The starting design is a 71-residue helical minibinder, and its target is a DUF6884 domain-containing protein from Cyanophyceae.

Target sequence: MHKSARYLLIISCSQRKLSDHGFLPAIARYDGGHFRVLRKAQRDGYWSNHIDVLILSAKYGLIEGCTPIANYEQRMNKKRACELKSQVKQTLKIYVKKNVYRELYVDLGQNYQLAIEELGELFKDSLVTYAQGRIGKRLKSLKDWLLAKHGG

Starting design: MKSFKERLKEFYEDRFGLLFIIVLSKASSFEEARKEVEKRGKDSGLSEEERKIFLEVFKRIYEKMKEREKQ

Every structure here is predicted, and every binding outcome is inferred from those structures, with nothing measured.

The binder rests mainly on its first helix. Its Phe16, Leu18, Leu19 and Ile22 cover a largely nonpolar target patch that includes Pro25, Ile27, Ala28, Leu38, Trp47 and Cys66. Around them, binder Asp14, Arg15 and Lys26 form salt bridges with target Arg43, Asp31 and Glu64, respectively. From the second helix, Arg40 and Ser44 hydrogen-bond to the target backbone at Cys66 and Phe23, and from the third, Arg68 lies against target Gly45.

## Round 1: D43L

The D43L variant, built from the starting design, is predicted to bind about as strongly. Asp43, on the binder's second helix, only grazes target Gly22 and Phe23, and leucine finds no lasting contact, so removing the charge seems to matter little. The starting design stays.

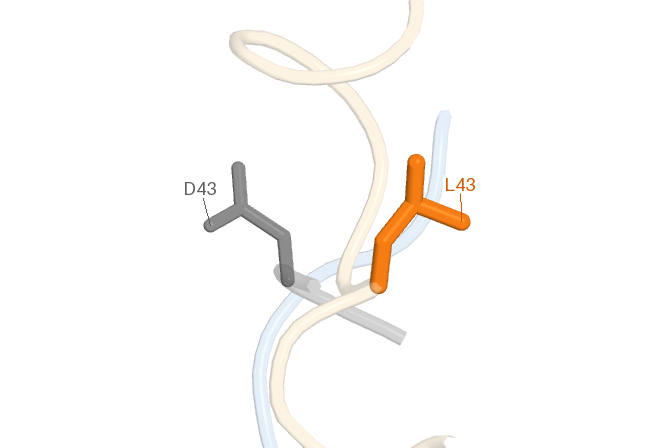
D43L with the old binder laid onto the new pose, the old side chain gray and the new one orange; target residues, blue in close-ups, are too distant to be drawn here. These views use one predicted model apiece and draw its polar contacts as dashes; a bond that most other predictions lack is treated as absent in the text.

## Round 2: L19Y

With L19Y, the binder is predicted to far outperform the starting design. Binder Leu19 contacts target Pro25, Ile27 and Cys66, while tyrosine keeps only Pro25 and Cys66. Elsewhere, binder Arg15 gains contact with target Arg39, and binder Arg40 with target Pro68. Aromatic rings often sit well against proline, so tyrosine's flat ring and polar tip may suit this spot and settle the binder's pose. L19Y is carried forward.

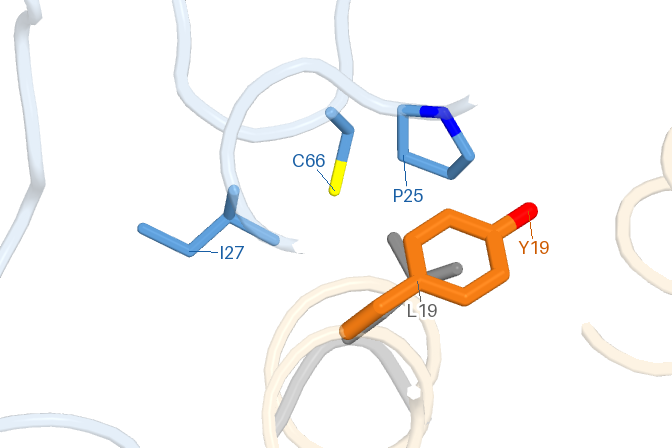
L19Y with target Pro25, Ile27 and Cys66.

## Round 3: R40Q and D43L

After R40Q and D43L, the binder shows a predicted gain in affinity over the best design so far. Binder Arg40 lies against target Pro25 and Pro68. The shorter, neutral glutamine keeps Pro25 and hydrogen-bonds to the backbone of target Phe23. Binder Leu43 now covers Pro68, and its own backbone also bonds to that of Phe23.

The second helix thus appears better fastened to this target loop. D43L alone made no difference on the starting design, but R40Q is untested alone, so the credit belongs to the pair. Both are carried forward.

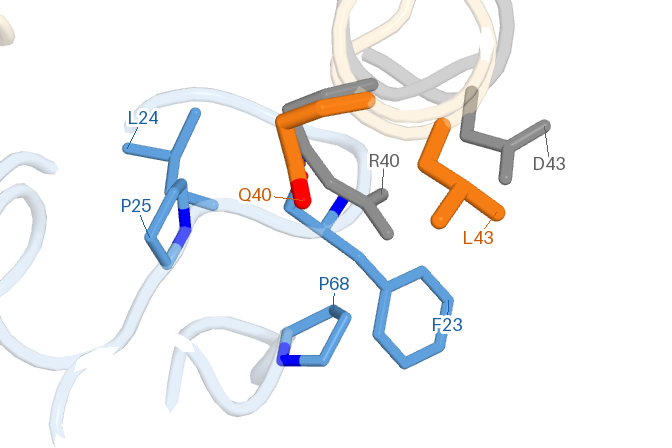
R40Q and D43L with target Phe23, Leu24, Pro25 and Pro68.

## Round 4: I22L

Built from the best design so far, the I22L variant is predicted to be neither stronger nor weaker. Binder Ile22 touches target Cys66, whereas leucine reaches Ile27 and Val53, and binder Arg68 gains a hydrogen bond to target His150. One nonpolar fit seems to substitute for another, and Ile22 stays.

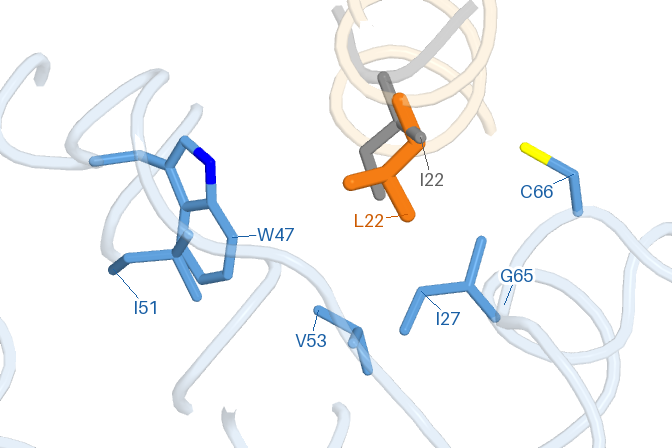
I22L with target Ile27, Trp47, Val53 and Cys66 among its neighbours.

## Round 5: F16L and R68H

With F16L and R68H, the binder falls far below the best design so far in predicted binding. It cannot be placed reliably on the target, so its new contacts are unknown. Beforehand, binder Phe16 covers target Leu24, Pro25 and Ala28, while binder Arg68 only brushes Gln42, Arg43 and Gly45. Losing the broad ring is the likelier cause, though this round cannot separate the replacements. Neither is kept.

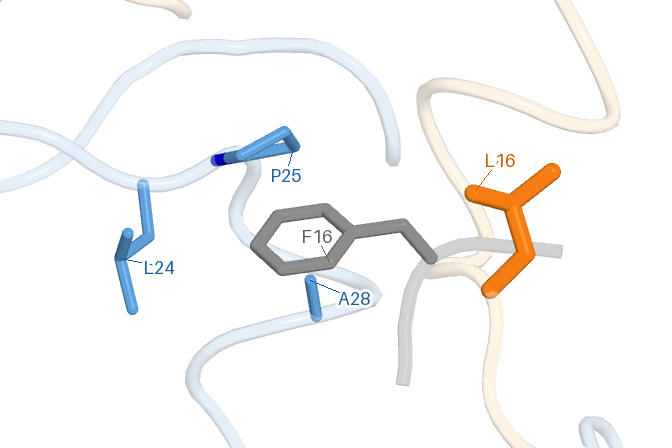
F16L, with the variant laid onto the earlier design's pose, beside target Leu24, Pro25 and Ala28.

## Round 6: F11W

After F11W, expected affinity is on a par with the best design so far. Binder Phe11 hardly reaches target Leu18, and the larger tryptophan rests against it. That added contact may be too peripheral to matter, and Phe11 stays.

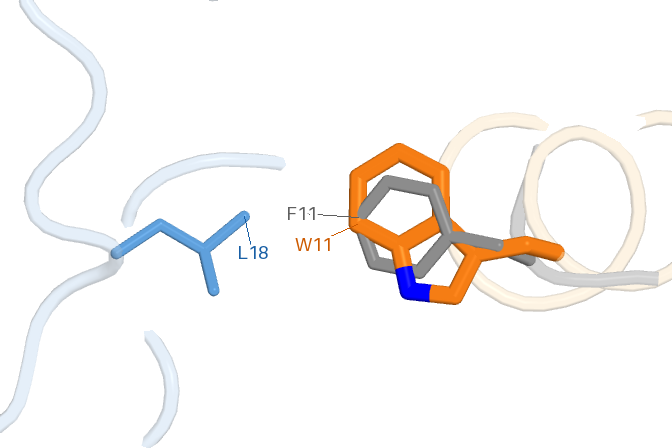
F11W with target Leu18.

## Round 7: S47N and R68K

The variant with S47N and R68K is modelled as no stronger or weaker than the best design so far. At binder loop position 47, neither serine nor asparagine holds a target contact. Binder Lys68 hydrogen-bonds to the backbone of target Gly45, but such a bond may do little more than replace one with water. Neither replacement is kept.

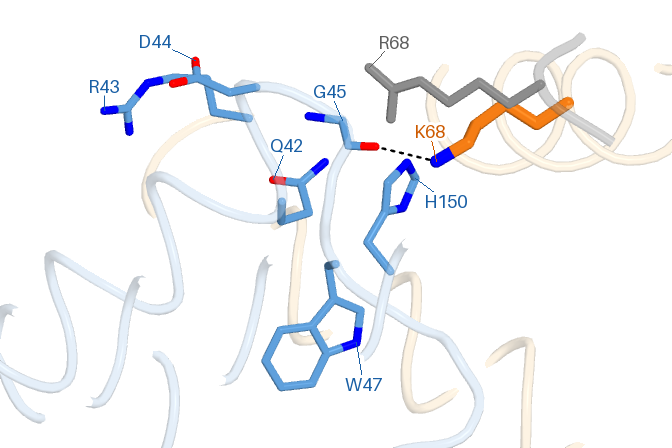
R68K with target Gln42, Arg43, Asp44, Gly45, Trp47 and His150.

## Round 8: F58L

With F58L, the binder is predicted to underperform the best design so far. Neither side chain at this third-helix position has a persistent target contact, so the interface does not explain the loss. The larger phenylalanine may support the binder's own fold, and it stays.

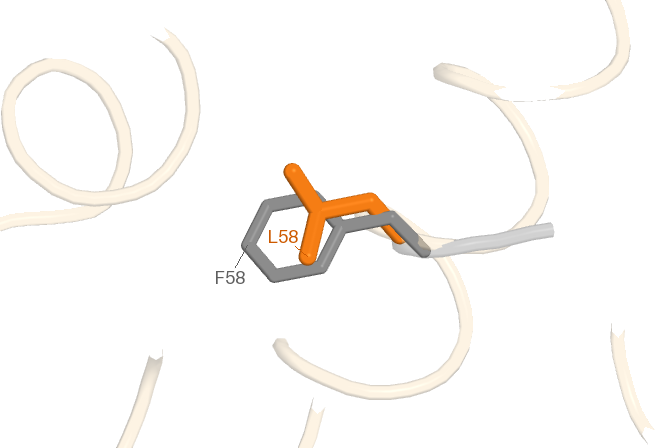
F58L, with no target residue near enough to be drawn.

## Round 9: G17P

After G17P, the binder shows a large predicted loss in affinity relative to the best design so far. Binder Gly17 only skims target Gln42, and the proline variant has no trustworthy placement. Proline lacks the backbone NH that a helix uses for hydrogen bonding, so it probably distorts the first helix between binder Phe16 and Leu18. Gly17 stays.

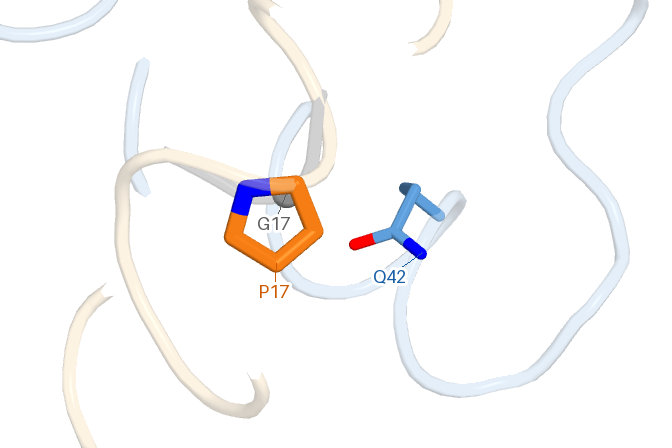
G17P with target Gln42.

## Round 10: Y19F

The Y19F variant, built from the best design so far, is the weaker predicted binder. Both rings contact target Pro25 and Cys66, and they differ only by tyrosine's hydroxyl. That group therefore seems to matter, although no hydrogen-bond partner is evident. Binder Lys26 also comes near the like-charged target Lys98, which could reflect a less favorable seating. Tyr19 stays.

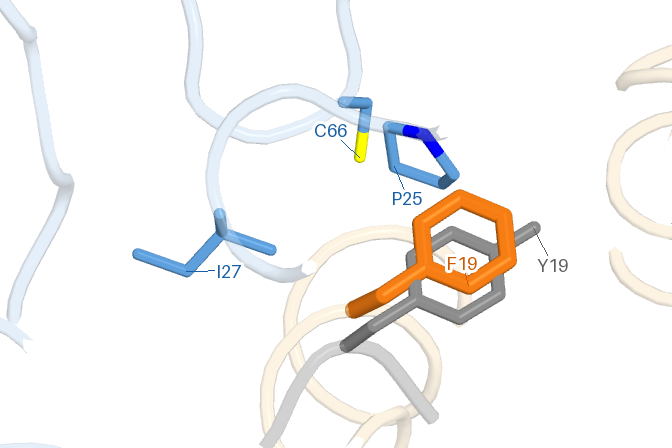
Y19F with target Pro25, Ile27 and Cys66.

## Round 11: D14E and R68K

With D14E and R68K, the binder is predicted to perform like the best design so far. Binder Asp14 pairs with target Arg43, and the longer glutamate bridges both Arg39 and Arg43. Binder Lys68 again bonds to target Gly45, and binder Leu18 gains contact with Arg39. The cost of taking charges out of water may offset the added salt bridge. Neither replacement is kept.

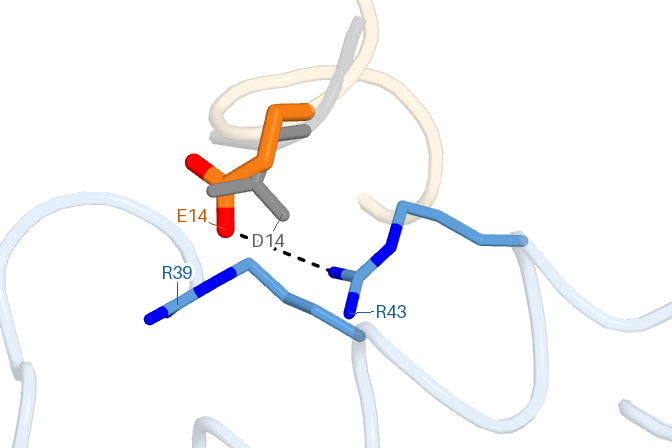
D14E with target Arg39 and Arg43.

## Round 12: L43A and I61V

After L43A and I61V, computed affinity is level with the best design so far. Binder Ala43 loses leucine's contact with target Pro68 but keeps the backbone bond to Phe23, suggesting that a large side chain is dispensable here. At binder position 61, isoleucine and valine both just graze target Gln42. Neither replacement is kept.

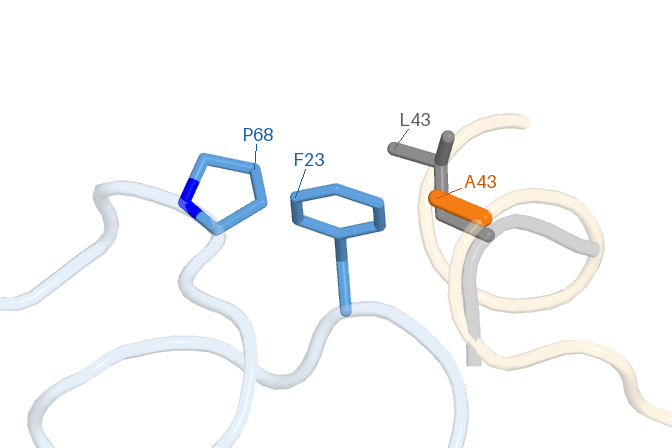
L43A with target Phe23 and Pro68.

## Round 13: F11H and D14N

The variant with F11H and D14N is expected to bind about as strongly as the best design so far. Binder His11 loses the faint contact with target Leu18, and binder Asn14 stays against target Arg43 without the salt bridge. Meanwhile, binder Leu18 gains contact with target Arg39 and a backbone hydrogen bond to Gln42. Either the salt bridge contributes little or these gains compensate. Neither replacement is kept.

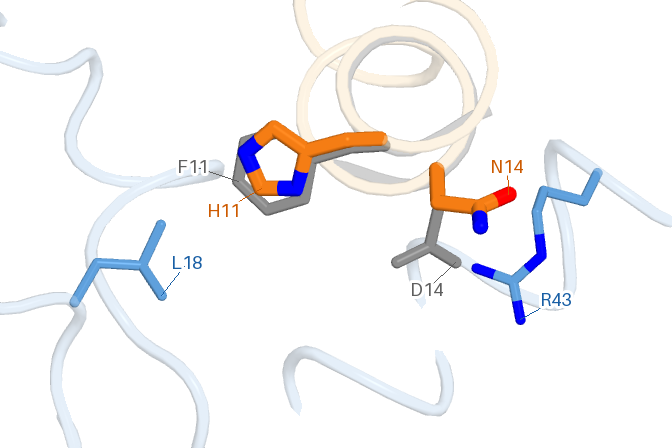
D14N and F11H with target Leu18 and Arg43.

## Round 14: R68K

With R68K alone, the binder matches the best design so far in predicted binding. Lysine again exchanges arginine's glancing contacts for a hydrogen bond to the backbone of target Gly45. As in the paired rounds, that bond brings no evident benefit, and Arg68 stays.

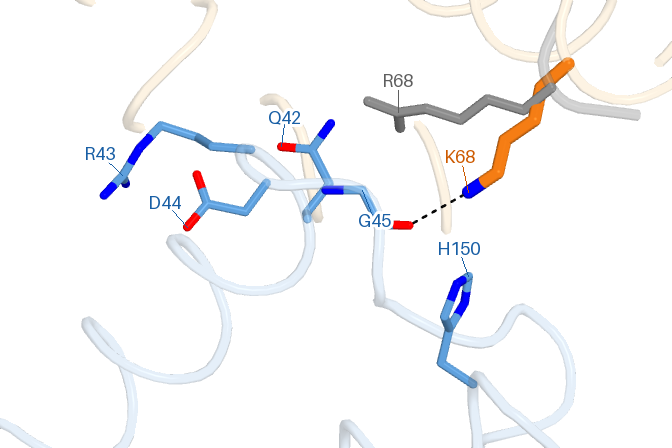
R68K with target Gln42, Arg43, Asp44, Gly45 and His150.

## Round 15: L18M

After L18M, predicted affinity is about equal to that of the best design so far. Binder Leu18 sits among target Ile27, Leu38, Gln42 and Trp47. Methionine keeps these and adds Arg39, while binder Ile22 gains target Ile27. The site appears to accept either similarly sized nonpolar side chain, and leucine stays.

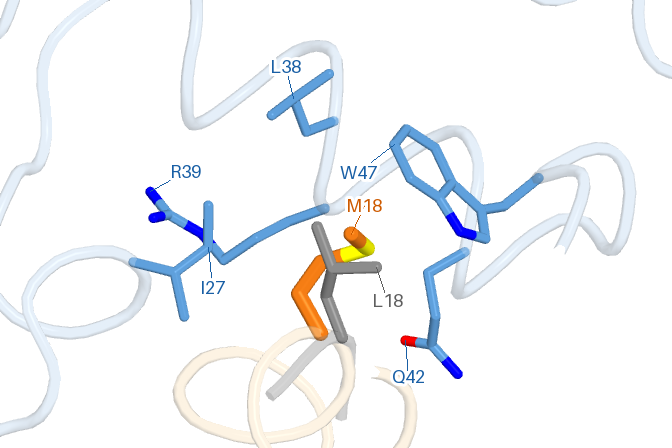
L18M with target Ile27, Leu38, Arg39, Gln42 and Trp47.

## Round 16: G45N

Built from the best design so far, the G45N variant is predicted to be neither stronger nor weaker. Binder Gly45 lies in a loop with no lasting target contact, and asparagine only brushes target His21 and Gly22, probably too lightly to matter. Glycine stays.

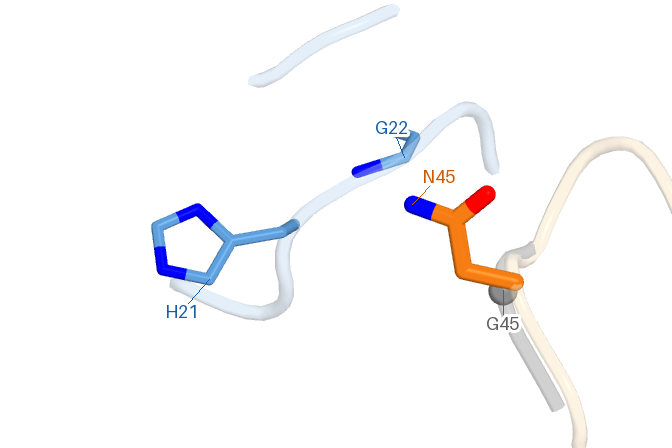
G45N with target His21 and Gly22.

## The final design and what the target wants

The best design overall comes from round 3. It carries L19Y, R40Q and D43L, and is predicted to bind far better than the start.

Final design: MKSFKERLKEFYEDRFGLYFIIVLSKASSFEEARKEVEKQGKLSGLSEEERKIFLEVFKRIYEKMKEREKQ

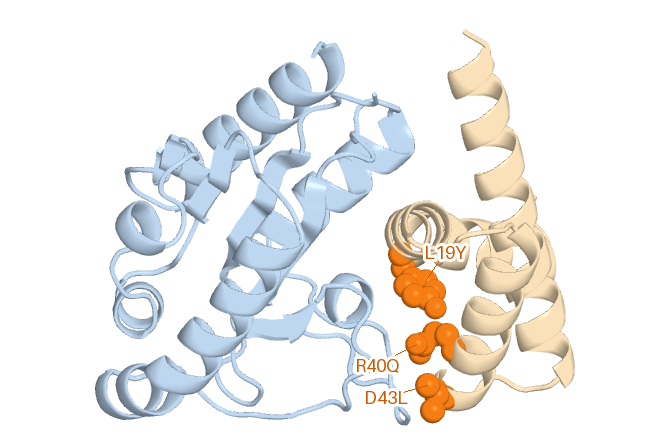
The whole final complex, with the target pale blue, the binder pale orange and the side chains changed by L19Y, R40Q and D43L as orange spheres.

The predictions favor an unbroken first helix presenting bulky side chains to the target's nonpolar patch. At binder position 19, against target Pro25 and Cys66, tyrosine is preferred to both leucine and phenylalanine. Phenylalanine is the safer choice at 16, while 18 accepts leucine or methionine and 22 accepts isoleucine or leucine. On the second helix, the predictions favor Gln40 with Leu43, which join Ser44 in bonding to the backbone of target Phe23, though alanine at 43 also appears tolerated.

Binder Arg15 and Lys26 retain their salt bridges to target Asp31 and Glu64, and binder Ser25 hydrogen-bonds to target Asn49, but no replacement tests them. The charge at binder position 14 appears optional, and extra contacts at 11, 45 and 68 bring no predicted gain. The predictions argue against proline at 17, removing the hydroxyl of Tyr19, combining F16L with R68H, and shrinking Phe58 to leucine, even though that binder residue holds no lasting contact with the target.